# Mutating an antibody Fv against a STAS domain-containing protein

The starting design is an antibody Fv that sits across loops, strands and a short helical stretch of its target, a STAS domain-containing protein.

Starting design: VH: EVQLVQSGAEVKKPGASVKVSCKASGYTFTDYIMHWVRQAPGQGLEWMGRINTRDGYTNYAQKFQGRVTMTRDTSISTAYMELSRLRSDDTAVYYCARFGLDYWGQGTLVTVSS VL: QSVLTQPPSVSEAPRQRVTISCSGSSSNIGKSAVHWYQQLPGKAPKLLIYYNNQRPAGVSDRFSGSKSGTSASLAISGLQSEDEADYYCAAVDSSTLEYVFGGGTKLTVL

Target: MSVSSEQVNHGKECIIRIGDRLVYRLYREFRQAYTDCDPATELITVDLQNTRYIDSSALGMMLLLKKHARDNQRQIRMINVSDTILRAFEIVQLDTQFDISSSTTEKRQHAT

The predicted pose of the binder on its target:
């Protein structure tokens, strides 16, 4: 699946799961995923667990999400970002616009 | 377990301000919006506003615009609500409530009397 | 005046069933999910039903919710004395993004 979504957390969170690639041709699917959330949605979580590639359009797509979230009084988080994708985010400067939770950081927090 | 622990009861005179705190634990504070809701004695619930805990951006109910200020301190996972120019009809229990109003603090009674 | 309309009180005998209605408009209940809160005397409200008909963990299946059009209903079966409380419906208004509440319904178990 290229983009899927799920309402969770008592219906207040919309999880958007990105497939293998976050690229321009997914623009409509990605936009639809967050615009279709219930008006009471307060958190949009972008889950990149299965994502192996982004292109430069990903910055624009994420900035539109950020505008949508501000206009609809929602918070955003990005989770399960691999080191490879984090480096790609840095190349397109997406890391300067968002707090990003990486899978490497989460694993270190569970280590004893 | 999610917990919201509020500051203690306050007695104020008309014209003063009050600042109520709400310390959160058991979850990632900066992922979830915090709301404030009040309840006058014997009355129903009234939504006052919300704060985005990550960036501090606020949205207030129209009724409270200009009198309410909501802030947070992410280093201690604490949200604050300040209500200014108090009047007797501001006497109420003030609640913080997390994210879609799923978990509530214990409430803080604010009494405004001359 | 509350934005959502609830009966001010309902009463019923133990072990019976009661329903509490909540009436709104196309901008709130018509477009957003309804939530229900139980407020025991002297306590903070507690989430009872979310997203029209879902129960949080720890809430008895004696509580159920439904929504149709611009109205919602909370049903409580097998009434017990500990169910005596105030019950509030809530929704988000889609145009203002504010939370709106019903005026509350006081349940008395006879």
């Amino acid at each position: 699946m290229s983009v899927s979504s799920e309402q969770v957390n008592h219906g207040k969170e919309c999880i958007i799961r990105i497939g293998d690639r976050l690229v321009y041709r997914l623009y409509r699917e990605f936009r639809q995923a967050y615009t279709d959330c219930d008006p009471a949605t307060e958190l949009i979580t972008v889950d990149l667990q299965n994502t192996r590639y982004i292109d430069s359009s990903a910055l624009g797509m994420m900035l539109l999400l950020k505008k949508h979230a501000r206009d609809n009084q929602r918070q955003i988080r990005m989770i399960n970002v691999s080191d490879t994708i984090l480096r790609a985010f840095e190349i397109v400067q997406l890391d300067t616009q968002f707090d990003i939770s990486s899978s490497t950081t989460e694993k270190r927090q569970h280590a004893t | 377990e999610v917990q919201l622990v509020q500051s203690g009861a306050e007695v104020k005179k008309p014209g003063a301000s009050v600042k109520v705190s709400c310390k959160a634990s058991g979850y990632t504070f900066t992922d979830y919006i915090m709301h404030w809701v009040r309840q006058a004695p014997g009355q129903g619930l009234e939504w006052m506003g919300r704060i985005n805990t990550r960036d501090g951006y606020t949205n207030y109910a129209q009724k409270f615009q200009g009198r309410v200020t909501m802030t947070r301190d992410t280093s201690i996972s604490t949200a604050y609500m300040e209500l200014s120019r108090l009047r007797s009809d501001d006497t109420a229990v003030y609640y913080c409530a997390r994210f879609g109003l799923d978990y509530w603090g214990q409430g803080t009674l604010v009494t405004v009397s001359s | 005046q509350s934005v959502l309309t609830q009966p001010p009180s309902v009463s019923e005998a133990p072990r019976q069933r009661v329903t509490i209605s909540c009436s709104g408009s196309s901008s709130n209940i018509g477009k957003s999910a309804v939530h229900w809160y139980q407020q025991l005397p002297g306590k903070a409200p507690k989430l009872l039903i979310y997203y029209n008909n879902q129960r949080p963990a720890g809430v008895s299946d004696r509580f159920s919710g439904s929504k149709s059009g611009t109205s919602a209903s909370l049903a409580i079966s097998g009434l017990q004395s500990e169910d005596e409380a105030d019950y509030y419906c809530a929704a988000v208004d889609s145009s203002t993004l504010e939370y709106v509440f019903g005026g509350g319904t006081k349940l008395t178990v006879l």

Nothing here is measured: all structures and effects on binding are model predictions. Residues are numbered sequentially along each chain, not by an antibody scheme.

Target E42 takes hydrogen bonds from heavy H35, light Y99 and the backbone of heavy G100, while heavy F99 rests against target N9, K12, E42 and L43. Heavy CDR1 and CDR2 hold target Q75 through backbone hydrogen bonds, and heavy D31, R54 and D55 form salt bridges with target R77, D99 and R70, respectively. The light chain covers target H10 and the loop from D38 to A40.

## Step 1. Heavy N52Q and heavy G100H

Heavy N52Q with heavy G100H is expected to weaken the complex greatly, so the starting design stays. Originally, heavy N52 lies against target Q75, and the heavy G100 backbone bonds to target E42. The variant cannot be placed reliably, leaving its contacts unknown. A histidine ring may not fit where glycine approaches so closely, although either mutation could be responsible.

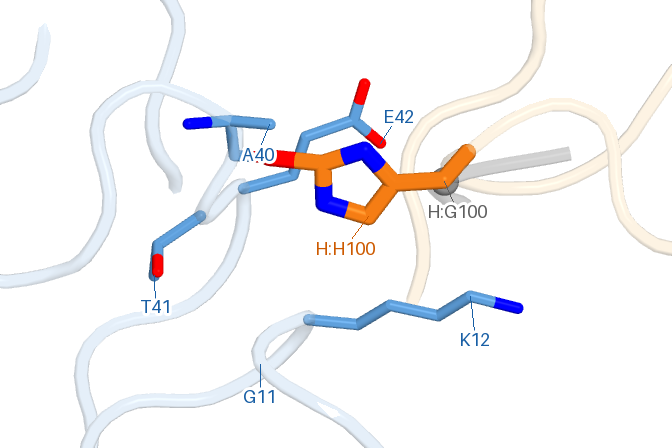
Heavy G100H near target K12, A40 and E42, with the old side chain gray, the new one orange and target residues blue. Throughout, dashed lines are the polar contacts of just the one model drawn; some don't hold up in repeat predictions, and the text doesn't count them.

## Step 2. Light Y51N and light E98Y

With light Y51N and light E98Y, the predicted interaction benefits, and both are carried forward. In CDR2, light Y51 leans on target G11 and D38, whereas the smaller asparagine only grazes target H10, G11 and K12. Light position 98 makes no lasting contact before or after, and heavy R50 loses its hydrogen bond to target Q73. These contacts do not explain the gain.

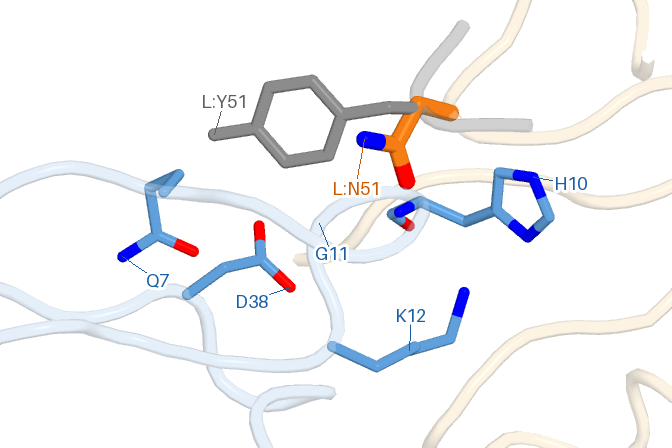
Light Y51N beside target H10, G11, K12 and D38.

## Step 3. Heavy G100R and light Y50D

Relative to the best design so far, heavy G100R with light Y50D is predicted to bind far worse, and is dropped. Heavy G100 bonds to target E42 and framework residue light Y50 covers target H10, but no dependable pose emerges for their replacements. Crowding at the glycine is again plausible, as is the loss of an aromatic partner for the histidine.

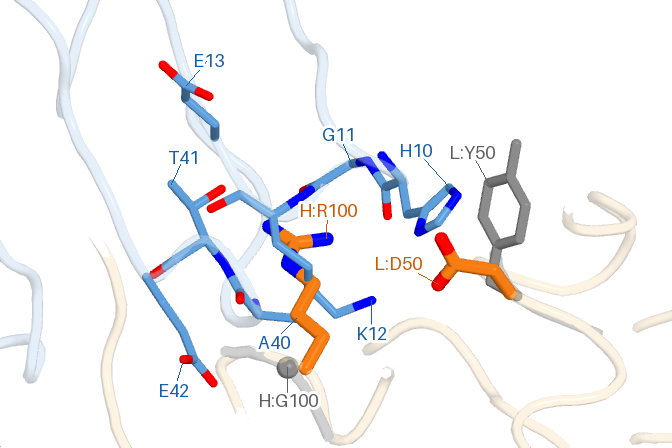
Heavy G100R and light Y50D laid onto the earlier design's pose, near target H10, K12 and E42.

## Step 4. Heavy Y32T and heavy R50Q

Heavy Y32T with heavy R50Q is expected to weaken the complex, and neither is kept. Heavy Y32 reaches target L43, while the shorter threonine merely brushes target Q75. Heavy Q50 hydrogen-bonds to target Q73, which the arginine rested against. Elsewhere, heavy D102 gains a salt bridge to target K12, and light S32 leaves target P39. The added polar contacts apparently do not repay what is lost.

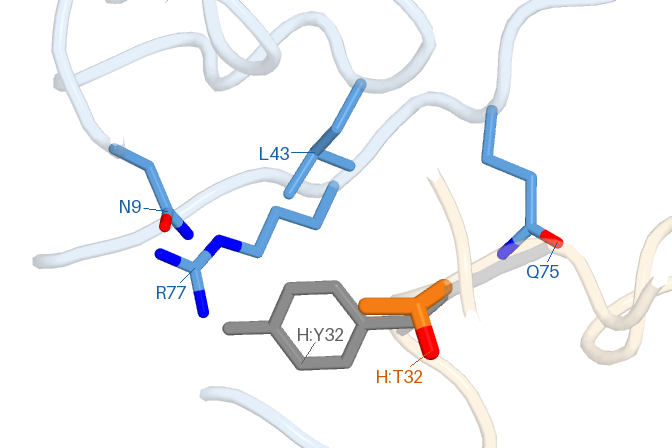
Heavy Y32T near target L43 and Q75.

## Step 5. Heavy Y32N and heavy H35N

The modelled interaction suffers severely with heavy Y32N and heavy H35N, so both are discarded. They replace the ring against target L43 and the histidine bonded to target E42, and the variant has no trustworthy placement. Asparagine may be too short for either role.

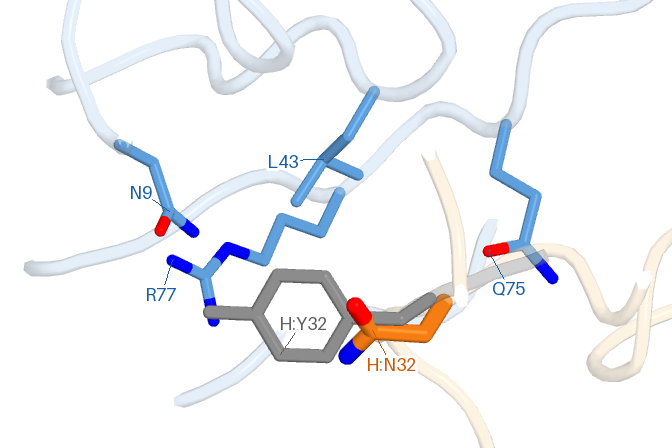
Heavy Y32N with target N9, L43 and Q75.

## Step 6. Light S94A and light Y99W

Compared with the best design so far, light S94A with light Y99W is predicted to bind better, and both CDR3 mutations are adopted. Light position 94 skims target P39 as either residue. Light position 99 trades its hydrogen bond to target E42 for packing against target K12 and A40. The broad indole may fill this space better, though its effect is not isolated.

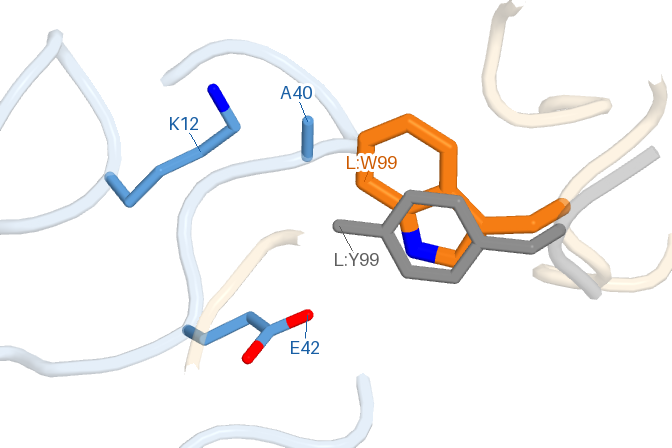
Light Y99W among target K12, A40 and E42.

## Step 7. Heavy I33L and heavy F99H

Heavy I33L with heavy F99H is expected to loosen the complex, and is set aside. Heavy L33 still lies against target E42 and Q75, adding a backbone bond to the latter. Heavy H99 retains target N9, K12, E13 and E42 but loses L43. New hydrogen bonds elsewhere do not rescue the pair. The cost may come from a more polar ring in CDR3 or from altered branching in CDR1.

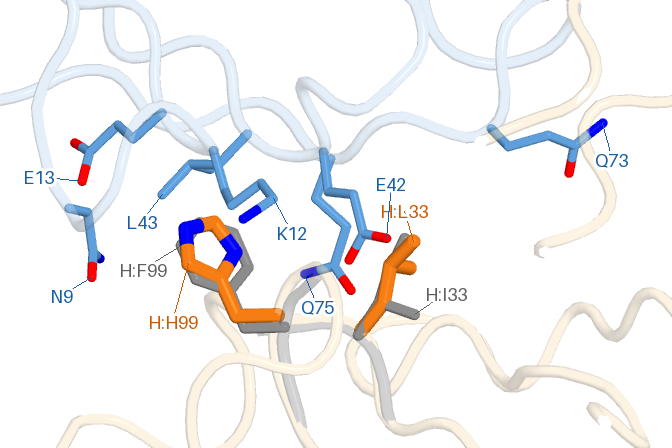
Heavy F99H and heavy I33L with target K12, E42, L43 and Q75.

## Step 8. Heavy F99L and light A33R

The computed interaction is essentially unaffected by heavy F99L and light A33R, which are not retained. Heavy L99 gives up target E13 and L43. Light R33 preserves the backbone bond to target D38 and adds packing there, while heavy R50 gains a salt bridge to target E42. Leucine may be an adequate hydrophobic substitute, or gains may offset losses.

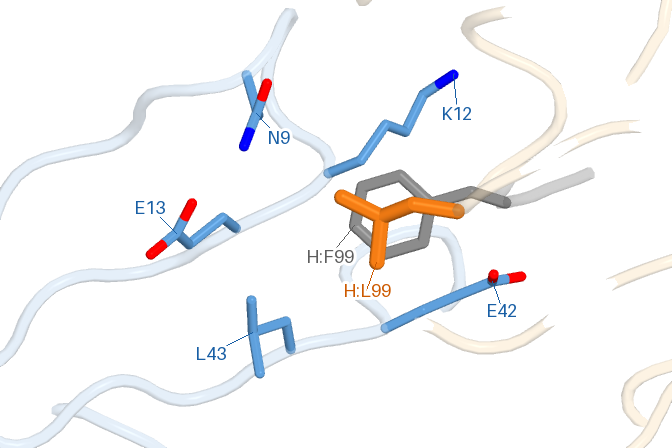
Heavy F99L amid target N9, K12, E13, E42 and L43.

## Step 9. Heavy Y57W and light L97M

Heavy Y57W with light L97M is predicted to bind about as well as the best design so far, which stands. Either ring at heavy position 57 lies against target R70. Light M97 keeps target N72 and exchanges Q73 for P39. Heavy Y32 also slips off target L43, suggesting that this contact is dispensable.

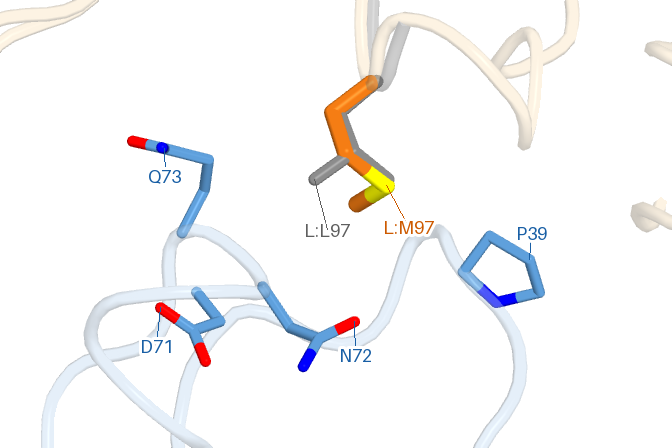
Light L97M near target P39, N72 and Q73.

## Step 10. Heavy D31E and light P56V

Heavy D31E with light P56V is expected to leave binding much as it is, and is not adopted. Heavy E31 maintains the backbone bond to target Q75 and the salt bridge to target R77. Its extra length adds packing on that arginine but brings a negative charge near target D99, effects that may cancel. Light position 56 stays at the fringe of target H10.

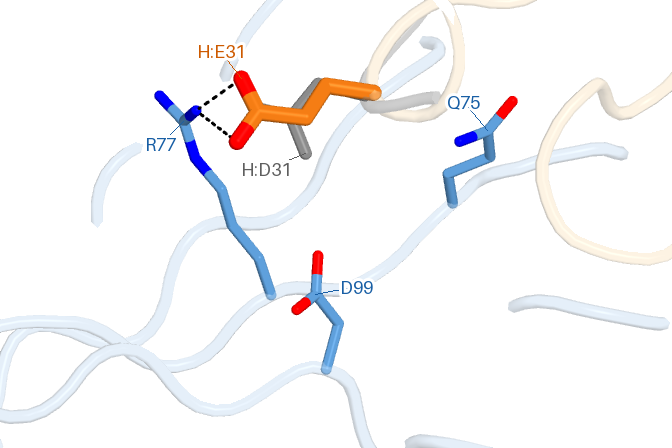
Heavy D31E with target Q75, R77 and D99.

## Step 11. Heavy N52L and heavy D102S

The predicted interaction hardly changes with heavy N52L and heavy D102S, so neither goes forward. Heavy L52 rests on target Q75 as the similarly sized asparagine does. Heavy S102 turns a glancing contact with target H10 into a hydrogen bond, without evident net benefit.

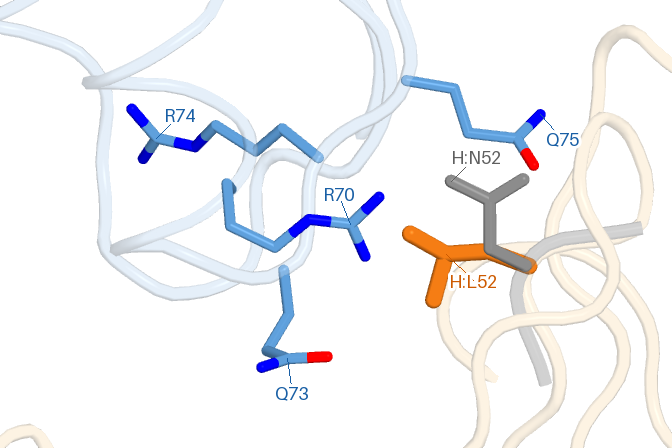
Heavy N52L beside target R74 and Q75.

## Step 12. Heavy Y32W and heavy N52R

Against the best design so far, heavy Y32W with heavy N52R is predicted to bind much worse, and is rejected. Heavy W32 keeps target L43 and adds N9, while heavy R52 stays on target Q75 and bonds to the target R74 backbone. However, heavy D55 and Y57 both lose target R70. The long, positive newcomer in CDR2 may displace that target arginine.

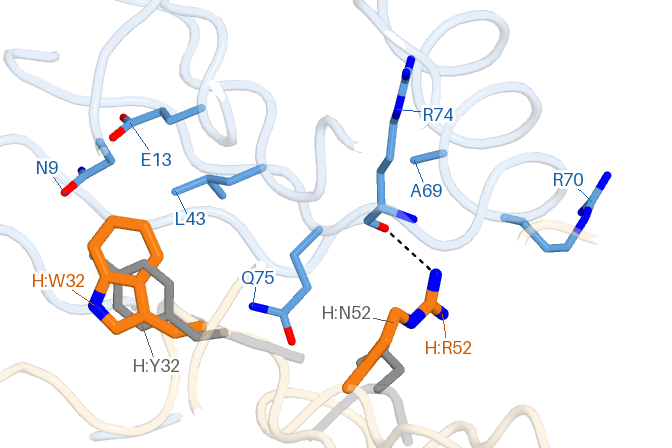
Heavy Y32W and heavy N52R with target N9, L43, R70, R74 and Q75.

## Step 13. Light Y50F and light P56I

Light Y50F with light P56I is expected to leave the complex about as stable, and is not kept. Light F50 still covers target H10, suggesting that the hydroxyl matters little. Light I56 meets that histidine more fully than proline does, but light L47 loses it, so one contact seems to replace another.

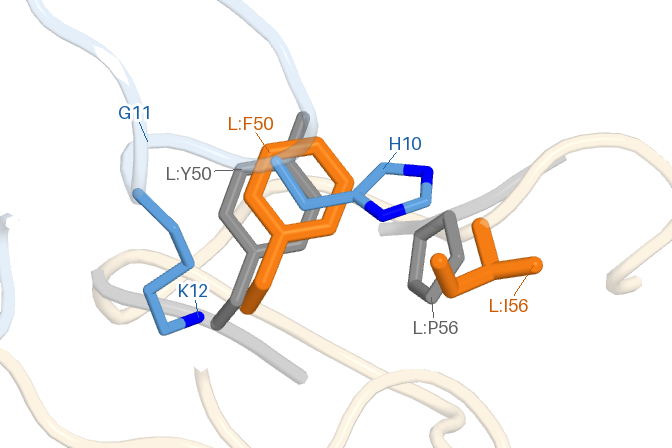
Light Y50F and light P56I around target H10.

## Step 14. Heavy I33T and heavy H35N

With heavy I33T and heavy H35N, the modelled interaction suffers greatly, and both are dropped. Heavy T33 hydrogen-bonds to target E42 where isoleucine packed, and remains on target Q75. Heavy N35 scarcely reaches target E42, forfeiting the histidine's bond. Heavy R50 gains a salt bridge to the same glutamate, but these new partners appear to be poor substitutes for the original arrangement.

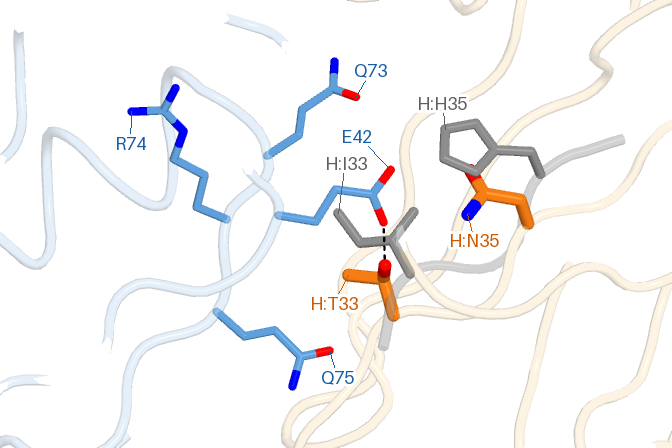
Heavy I33T and heavy H35N near target E42 and Q75.

## Step 15. Heavy D31G and heavy R98K

Relative to the best design so far, heavy D31G with heavy R98K is predicted to bind better, and both are carried forward. Heavy G31 surrenders the salt bridge to target R77 and the backbone bond to target Q75, and heavy K98 loses a faint contact with target N9. Target Q75 also loses heavy T53, but gains hydrogen bonds with heavy Y32 and N52, while heavy G100 adds a backbone bond to target K12. Glycine may let CDR1 settle more favorably, although the lysine could also contribute.

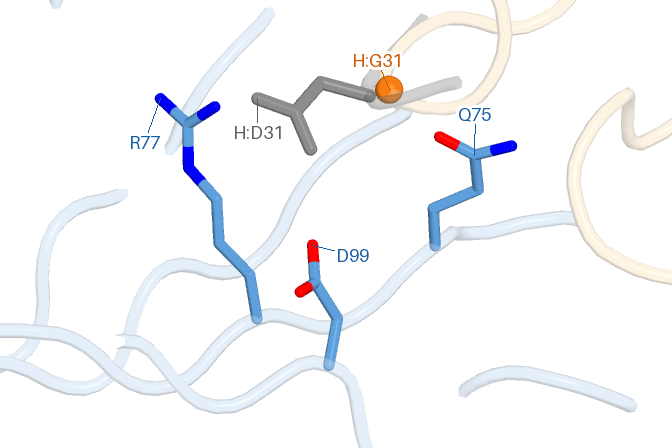
Heavy D31G beside target Q75, R77 and D99.

## Step 16. Light S32V and light P56N

Light S32V with light P56N is expected to weaken the complex, and is discarded. Light V32 sits on target P39 just as serine does. Light N56 hydrogen-bonds to target H10, which proline only grazes. The distant heavy T30 loses its backbone bond to target Q75, but the local contacts offer no clear explanation.

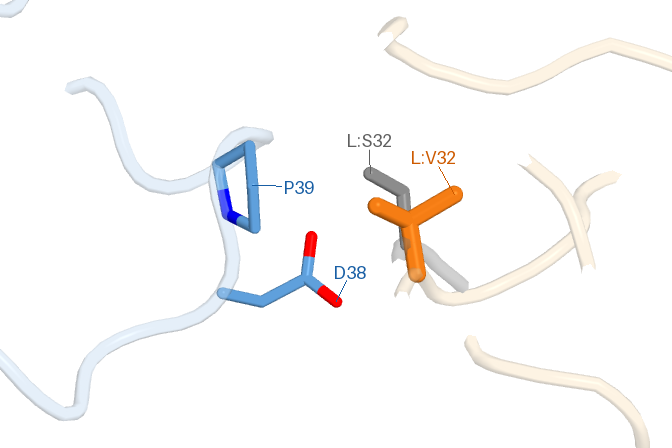
Light S32V next to target D38 and P39.

## The resulting design

The best design overall comes from step 15 and is predicted to bind far better than the start. It carries heavy D31G and R98K with light Y51N, S94A, E98Y and Y99W.

Final design: VH: EVQLVQSGAEVKKPGASVKVSCKASGYTFTGYIMHWVRQAPGQGLEWMGRINTRDGYTNYAQKFQGRVTMTRDTSISTAYMELSRLRSDDTAVYYCAKFGLDYWGQGTLVTVSS VL: QSVLTQPPSVSEAPRQRVTISCSGSSSNIGKSAVHWYQQLPGKAPKLLIYNNNQRPAGVSDRFSGSKSGTSASLAISGLQSEDEADYYCAAVDASTLYWVFGGGTKLTVL

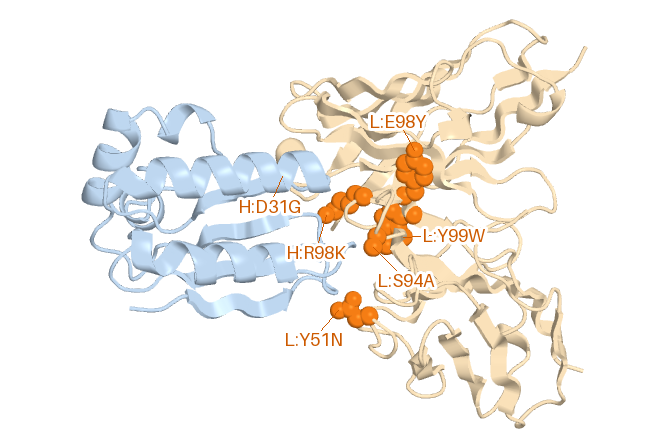
The whole final complex, with the target pale blue, the binder pale orange and side chains that differ from the start as orange spheres.

## What this target wants from a binder

Because the mutations come in pairs, preferences at single positions are inferences. Around target E42, the predictions favor histidine at heavy 35, isoleucine at heavy 33, glycine at heavy 100 and a hydrophobic residue at heavy 99, with tryptophan at light 99 against target A40.

They also favor backbone hydrogen bonds from heavy CDR1 to target Q75, with glycine at heavy 31 and a compact asparagine or leucine at heavy 52. Target R70 suits an aspartate at heavy 55 and an aromatic ring at heavy 57, and target H10 suits a ring at light 50. The salt bridge to target R77 appears expendable.

The predictions argue against bulk at heavy 100, asparagine at heavy 35, long polar side chains at heavy 52 and replacing heavy Y32. They favor preserving the fit around target E42, Q75 and R70 over simply adding hydrogen bonds.